The target was an HD domain-containing protein from Bacillota.

Target sequence: MNRIKKILHHKIYLDCLQKLKEFEKDREFCKHTLEHFIDVARIMYIMALENDDNIDKELIYAAGLLHDVGRVKEYENGTPHNIAGLDIIRKIMNDAGFYENEINQVLNAVENHRDENGGRDLLSKYLYEADKKSRNCFCCMAYDKCKWSEEEKNRSITK

Starting minibinder sequence: GPLTEEERDELMRRLYPLLREMREVEDEAEVQRIVAEIFAIADAVGELAAPIKRYVRRVLEKRRQ

In silico complex, binder last:
Amino acid sequence: MNRIKKILHHKIYLDCLQKLKEFEKDREFCKHTLEHFIDVARIMYIMALENDDNIDKELIYAAGLLHDVGRVKEYENGTPHNIAGLDIIRKIMNDAGFYENEINQVLNAVENHRDENGGRDLLSKYLYEADKKSRNCFCCMAYDKCKWSEEEKNRSITK
Amino acid sequence: GPLTEEERDELMRRLYPLLREMREVEDEAEVQRIVAEIFAIADAVGELAAPIKRYVRRVLEKRRQ
């Protein structure tokens, strides 16, 4: 996982993590932390393994780790994070040594990760589903305030 | 020729305020001028042109509602 090591040590990525922590210091639930991003990436990889898919492990982890970096620009500017993060993701992945086709797959997955039907490729579907399944609703202190319906909430662990 | 990373960064710094303005300005003639500038920047940065244009179209559709 050499390319993932390069993402985790990338100056722009570390700056994004620090800024998210500061923007969200008073947030009660669903914080966008490194722990959350790793959880999404691991759920995506579990899904790929369970479905016997050939998606590259580093590509899955890049998508999971990077998918919410655009939230910094969303906090600063109001541009939705699925658009605002695309240039940052391109830079980090290029510096980490990903190929152009791999970068484009992650950019597409991130752009469409808020839309159940937005991406037809497996990476897009896994990112969308993993992001939803990563919520620990069963122990969330804001369970009763949450906008999600009872059907949407995760009342157990499924990955 | 291809953009340097510094040239791309400058274009992106110009882009984000325009995206905000597009959402906030009420005058439709002004919005169309802002959109034209956004599209020119999007085309210059290249690979991000399609996602940016898709976002702009969604915003414009929402404004009509």

All structures and changes in binding described here came from computation, not measurement.

## Variant 1: R23->L

Binder R23, in helix 1, hydrogen-bonded to target T79 and the N77 backbone and lay against G78. Replacing it with leucine was predicted to destabilize the complex greatly. No reliable binding geometry emerged, perhaps because leucine could not supply those bonds to the target loop and nothing else compensated.

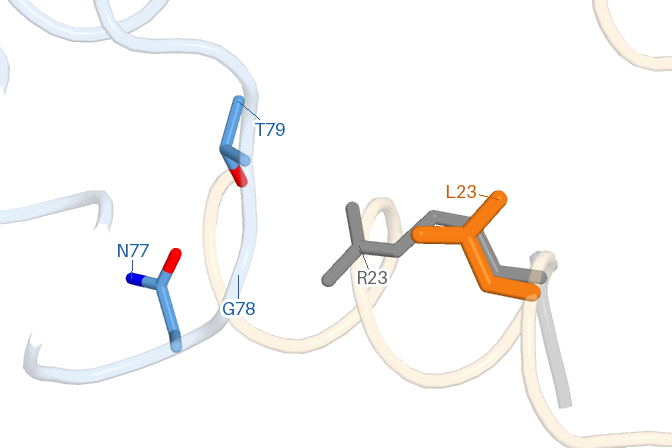
R23->L, with the old side chain gray, the new one orange, and target N77, G78 and T79 blue. Only one of the repeated predictions is pictured each time, with dashes for its possible hydrogen bonds; the discussion ignores those that don't recur across predictions.

## Variant 2: R8->I, D9->K, R20->Q, P51->Y

Binder R8 and D9 formed salt bridges with target D87 and K91, respectively. R20 touched target N77, and P51, in helix 3, touched target L86 and E111. Together, the replacements were predicted to destabilize the complex severely. The binder could not be placed with confidence; losing the salt bridges may have contributed.

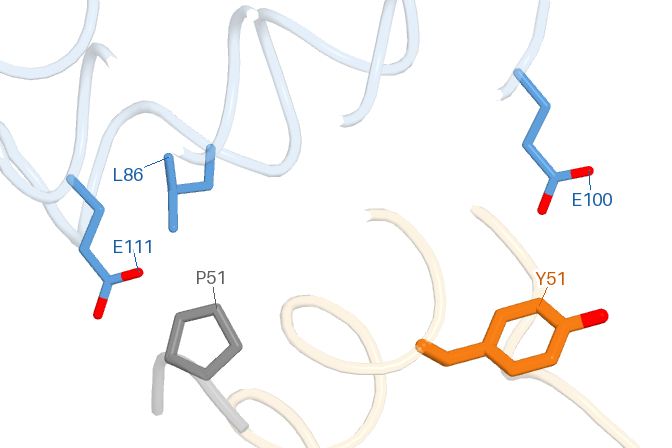
P51->Y, overlaid on the parent's pose, with target L86, E100 and E111.

## Variant 3: Y16->Q

Binder Y16, in helix 1, packed against target K73, N77 and A84, with hydrogen bonds to N77 and the A84 backbone. Strong destabilization was predicted for glutamine. Its contacts remained uncertain, but a flexible amide probably could not replace the ring's broad packing surface.

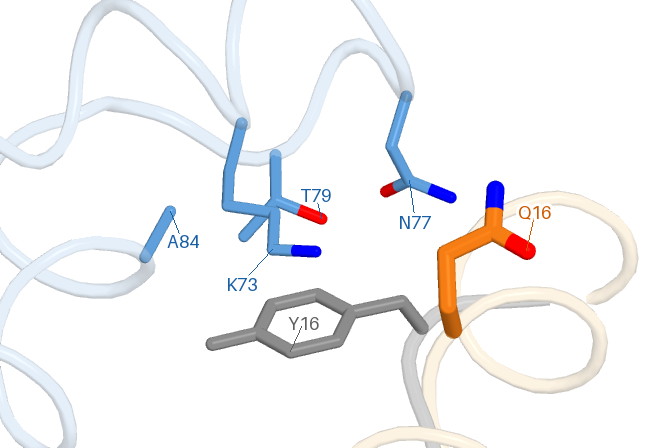
Y16->Q, overlaid on the parent's pose, with target K73, N77, T79 and A84.

## Variant 4: R8->T, E24->R, F39->Y, E47->P

Binder R8 paired with target D87, and the binder's loop residue E47 with target R90, while E24 and F39 had no lasting target contacts. This combination was predicted to destabilize the complex greatly. It gave no dependable structure, possibly because of the missing charge pairs or a loop constrained by proline.

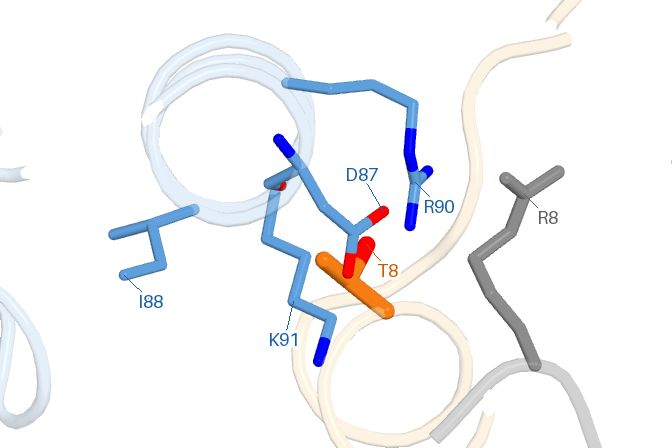
R8->T, overlaid on the parent's pose, with target D87, I88, R90 and K91.

## Variant 5: R13->E, P51->Y

Binder R13, in helix 1, had no consistent target partner, while P51 rested on target L86 and E111. The pair was predicted to stabilize the complex, and this variant became the parent.

Y51 kept proline's contacts, reached target L107 and N108, and hydrogen-bonded to N108. E13 only grazed target K73, and binder R8 stopped packing against target R90. Tyrosine plausibly helped by covering more of the target's helices while offering a hydroxyl to a polar neighbor, although neither replacement was tested alone.

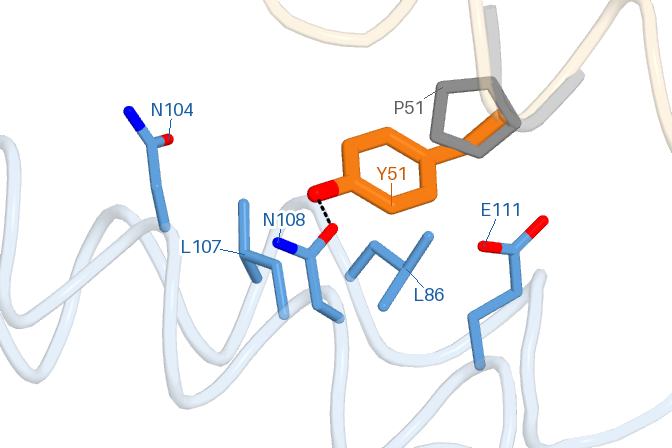
P51->Y with target L86, N104, L107, N108 and E111.

## Variant 6: R23->D, R58->A

Binder R23 hydrogen-bonded along the target's N77–T79 loop, and R58, in helix 3, brushed target E111. The prediction was a less stable complex. Neither new residue held a target contact, though binder Y16 and R20 gained some on that loop. The short side chains probably lacked arginine's reach.

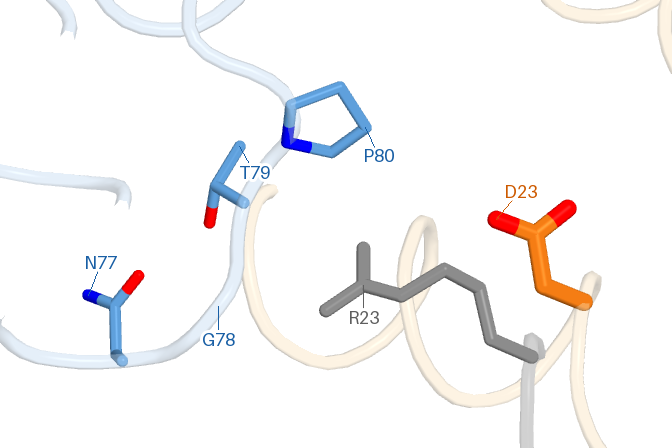
R23->D with target N77, G78, T79 and P80.

## Variant 7: E6->A

Binder E6, in helix 1, made no persistent contact with the target. Alanine here was predicted to destabilize the complex greatly. It made none either, but other contacts rearranged, and binder Y16 and R23 lost hydrogen bonds to target N77. The contacts offered no clear explanation for so large an effect.

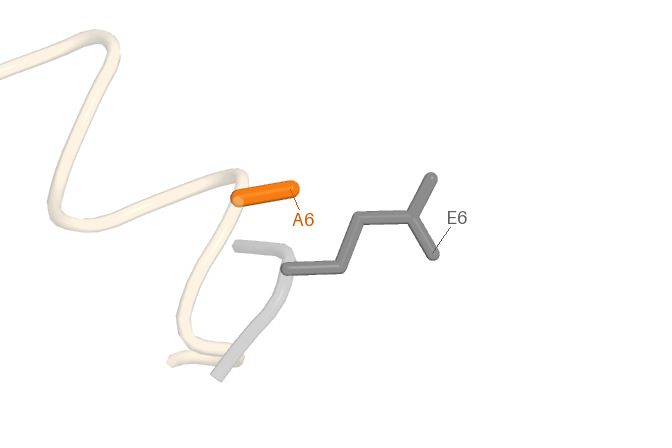
E6->A, with no target residue near enough to show.

## Variant 8: E47->D

Binder E47 lay against target R90 and formed a salt bridge with it. Shortening it left predicted stability essentially unchanged, and the parent was kept. D47 scarcely reached R90, but binder R8 now packed there and binder L19 met target I83, perhaps offsetting the loss.

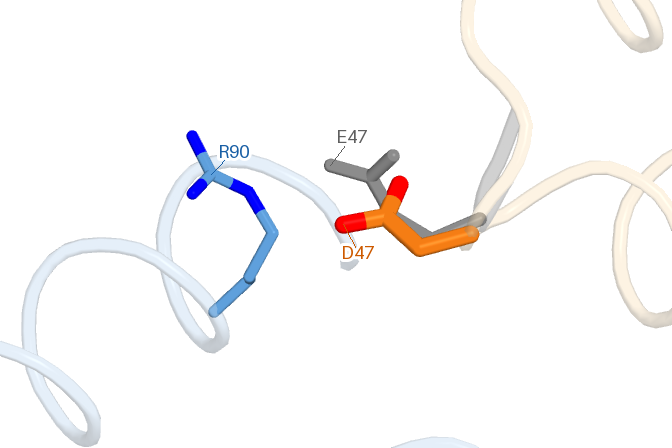
E47->D with target R90.

## Variant 9: Y16->R, R20->A

Binder Y16 packed against target K73 and A84, while R20 lightly touched target E76 and N77. A large destabilization was predicted for the pair. No trustworthy arrangement resulted. As in variant 3, losing the tyrosine ring may have mattered, and arginine could also have repelled target K73.

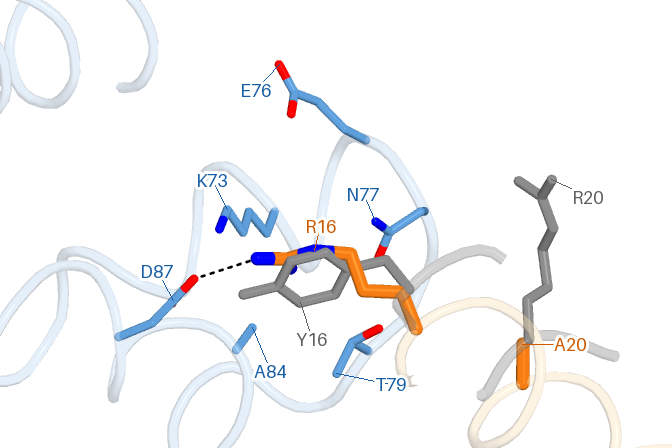
Y16->R and R20->A with target K73, E76, N77, T79, A84 and D87.

## Variant 10: E61->A

Binder E61, in helix 3, had no regular target partner. Its replacement was predicted to destabilize the complex severely. A61 found no partner either, while binder Y16 lost its hydrogen bonds to target N77 and A84. How the replacement produced these indirect changes was unclear.

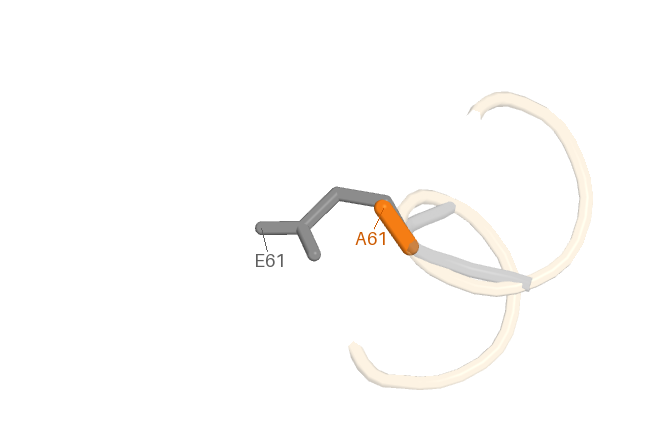
E61->A, with the parent overlaid on the new pose and no target residue near enough to show.

## Variant 11: E26->K

Binder E26 sat in a loop without sustained target contact. Reversing its charge was predicted to destabilize the complex greatly. K26 likewise did not engage the target, and binder Y16 traded its bond to target N77 for bonds to T79 and D87. These shifts did not readily explain the outcome.

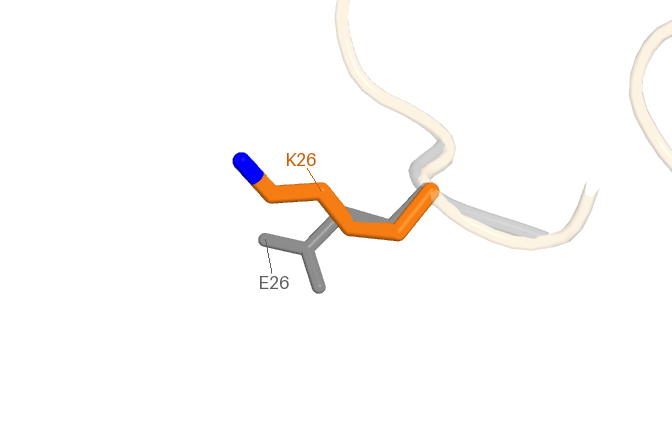
E26->K, with the parent overlaid on the new pose and no target residue close enough to draw.

## Variant 12: E5->T, Y16->H, E47->D, Y51->K

Binder E5, in helix 1, grazed target K91, and E47 paired with target R90. Y16 lay on target K73 and A84, and Y51 on target L86, L107, N108 and E111. The complex was predicted to be strongly destabilized. New contacts could not be assigned, but removing both tyrosines probably sacrificed much packing.

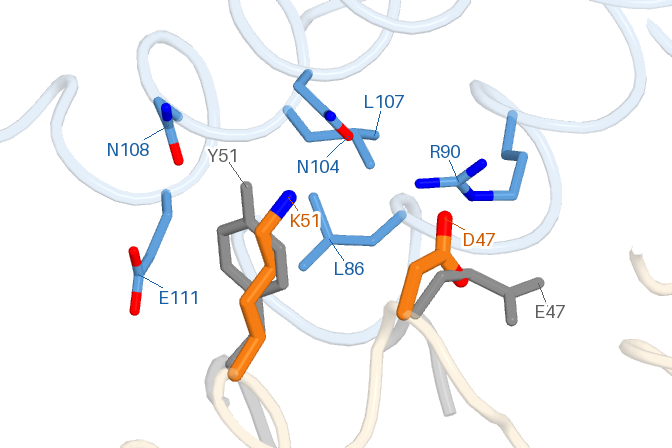
Y51->K and E47->D, overlaid on the parent's pose, with target L86, R90, N104, L107, N108 and E111.

## Variant 13: E5->K, D9->A, L48->F, R54->P

Binder E5 skimmed target K91, with which D9 formed a salt bridge. In helix 3, L48 touched target L86 and D87, and R54 paired with target E111. These replacements were predicted to destabilize the complex greatly. The binder's placement was uncertain; lost salt bridges, crowding by phenylalanine and a helix disrupted by proline were all possible causes.

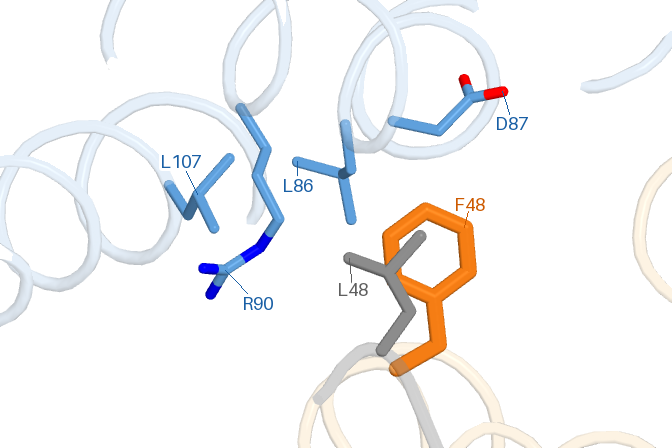
L48->F with target L86, D87, R90 and L107.

## Variant 14: E47->W

Binder E47 still formed its salt bridge with target R90. Tryptophan was predicted to stabilize the complex and was carried into the new parent. W47 spread across target L86, D87, R90 and L107, while binder L48 lost contact with D87. Covering the leucines and the nonpolar part of arginine apparently outweighed losing the salt bridge.

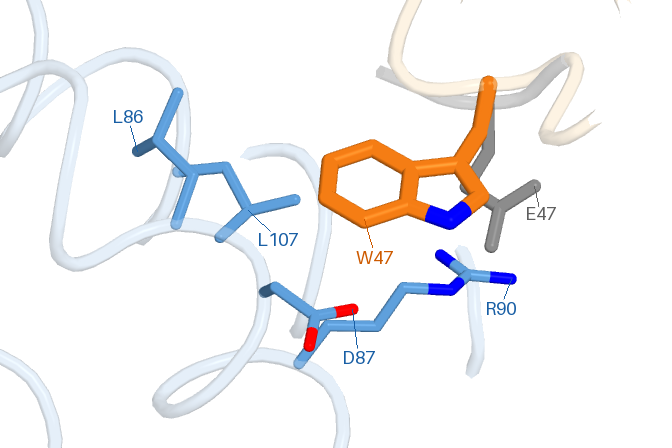
E47->W with target L86, D87, R90 and L107.

## Variant 15: E5->A, W47->E

In this parent, binder E5 formed a salt bridge with target K91, and W47 covered the patch around target L86 and R90. Changing both was predicted to destabilize the complex severely. No convincing binding mode remained. Since variant 5 had bound in the model with E47 and differed only at position 5, losing E5 probably mattered alongside losing the ring.

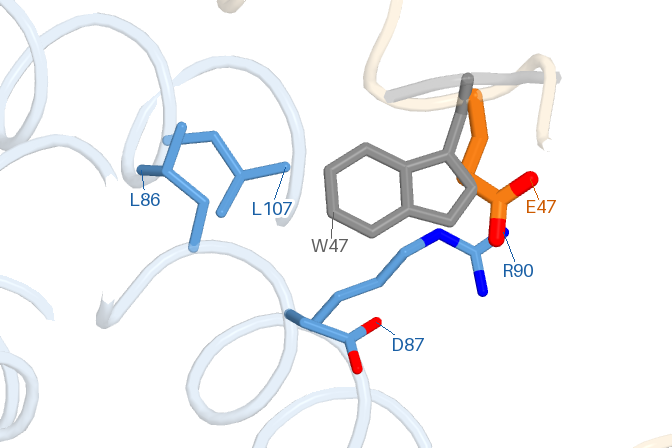
W47->E with target L86, D87, R90 and L107.

## Variant 16: R23->L, E24->R, A44->R, W47->D

Binder R23 held the target's N77–T79 loop, and W47 covered target L86, D87, R90 and L107. Binder E24 in helix 1 and A44 in helix 2 had no lasting target contacts. The combination was predicted to stabilize the complex, and it became the parent.

The binder shifted position. L23 packed against target P80, D47 only brushed target R90, and neither new arginine engaged the target steadily. Binder E5 switched its salt bridge from target K91 to R90, and Y16 lost its hydrogen bonds to target N77 and A84. Binder R20 now bonded to target N77 and T79, which may explain why R23->L was tolerated here but not in variant 1. No single replacement could be credited.

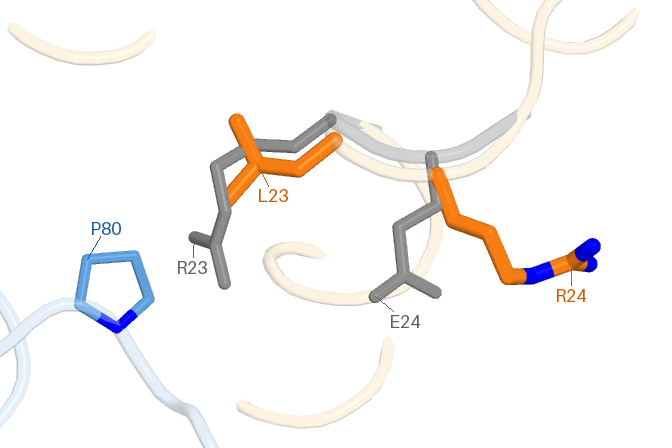
R23->L and E24->R, with the parent overlaid on the new pose and target P80 shown.

## What the predictions favored

Variant 16 was the best design overall, with a predicted complex far more stable than the starting one. It carried R13->E, R23->L, E24->R, A44->R, E47->D and P51->Y.

Final sequence: GPLTEEERDELMERLYPLLREMLRVEDEAEVQRIVAEIFAIADRVGDLAAYIKRYVRRVLEKRRQ

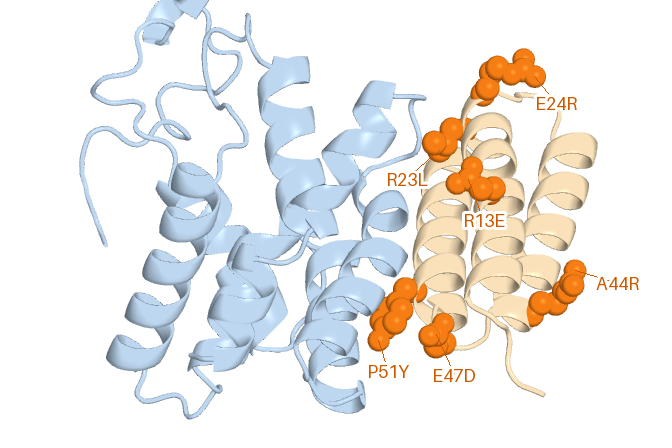
The whole final complex, with the target pale blue, the binder pale orange, and side chains that differ from the start as orange spheres.

The predictions favored tyrosines at binder position 16, beside target K73 and T79, and position 51, over target L86 and L107. Between and around them, nonpolar or aromatic side chains at binder positions 19, 23, 48 and 55 covered target P80, I83 and L86. Tryptophan at 47 helped in one setting, although the best design did without it.

Complementary charges surrounded this packing: binder E5, R8 and E13 met target R90, D87 and K73, respectively, while binder R54 and R58 met target E111, with R58 also reaching D115. The target's N77–T79 loop appeared to want a long hydrogen-bond donor, supplied by arginine at binder position 23 or 20.

The predictions argued against replacing binder Y16, or removing R23 without compensation on that loop. Combinations that removed E5 or R8 or introduced proline also fared poorly. So did neutralizing or reversing binder E6, E26 or E61, so a lack of target contacts did not make a position safe to change.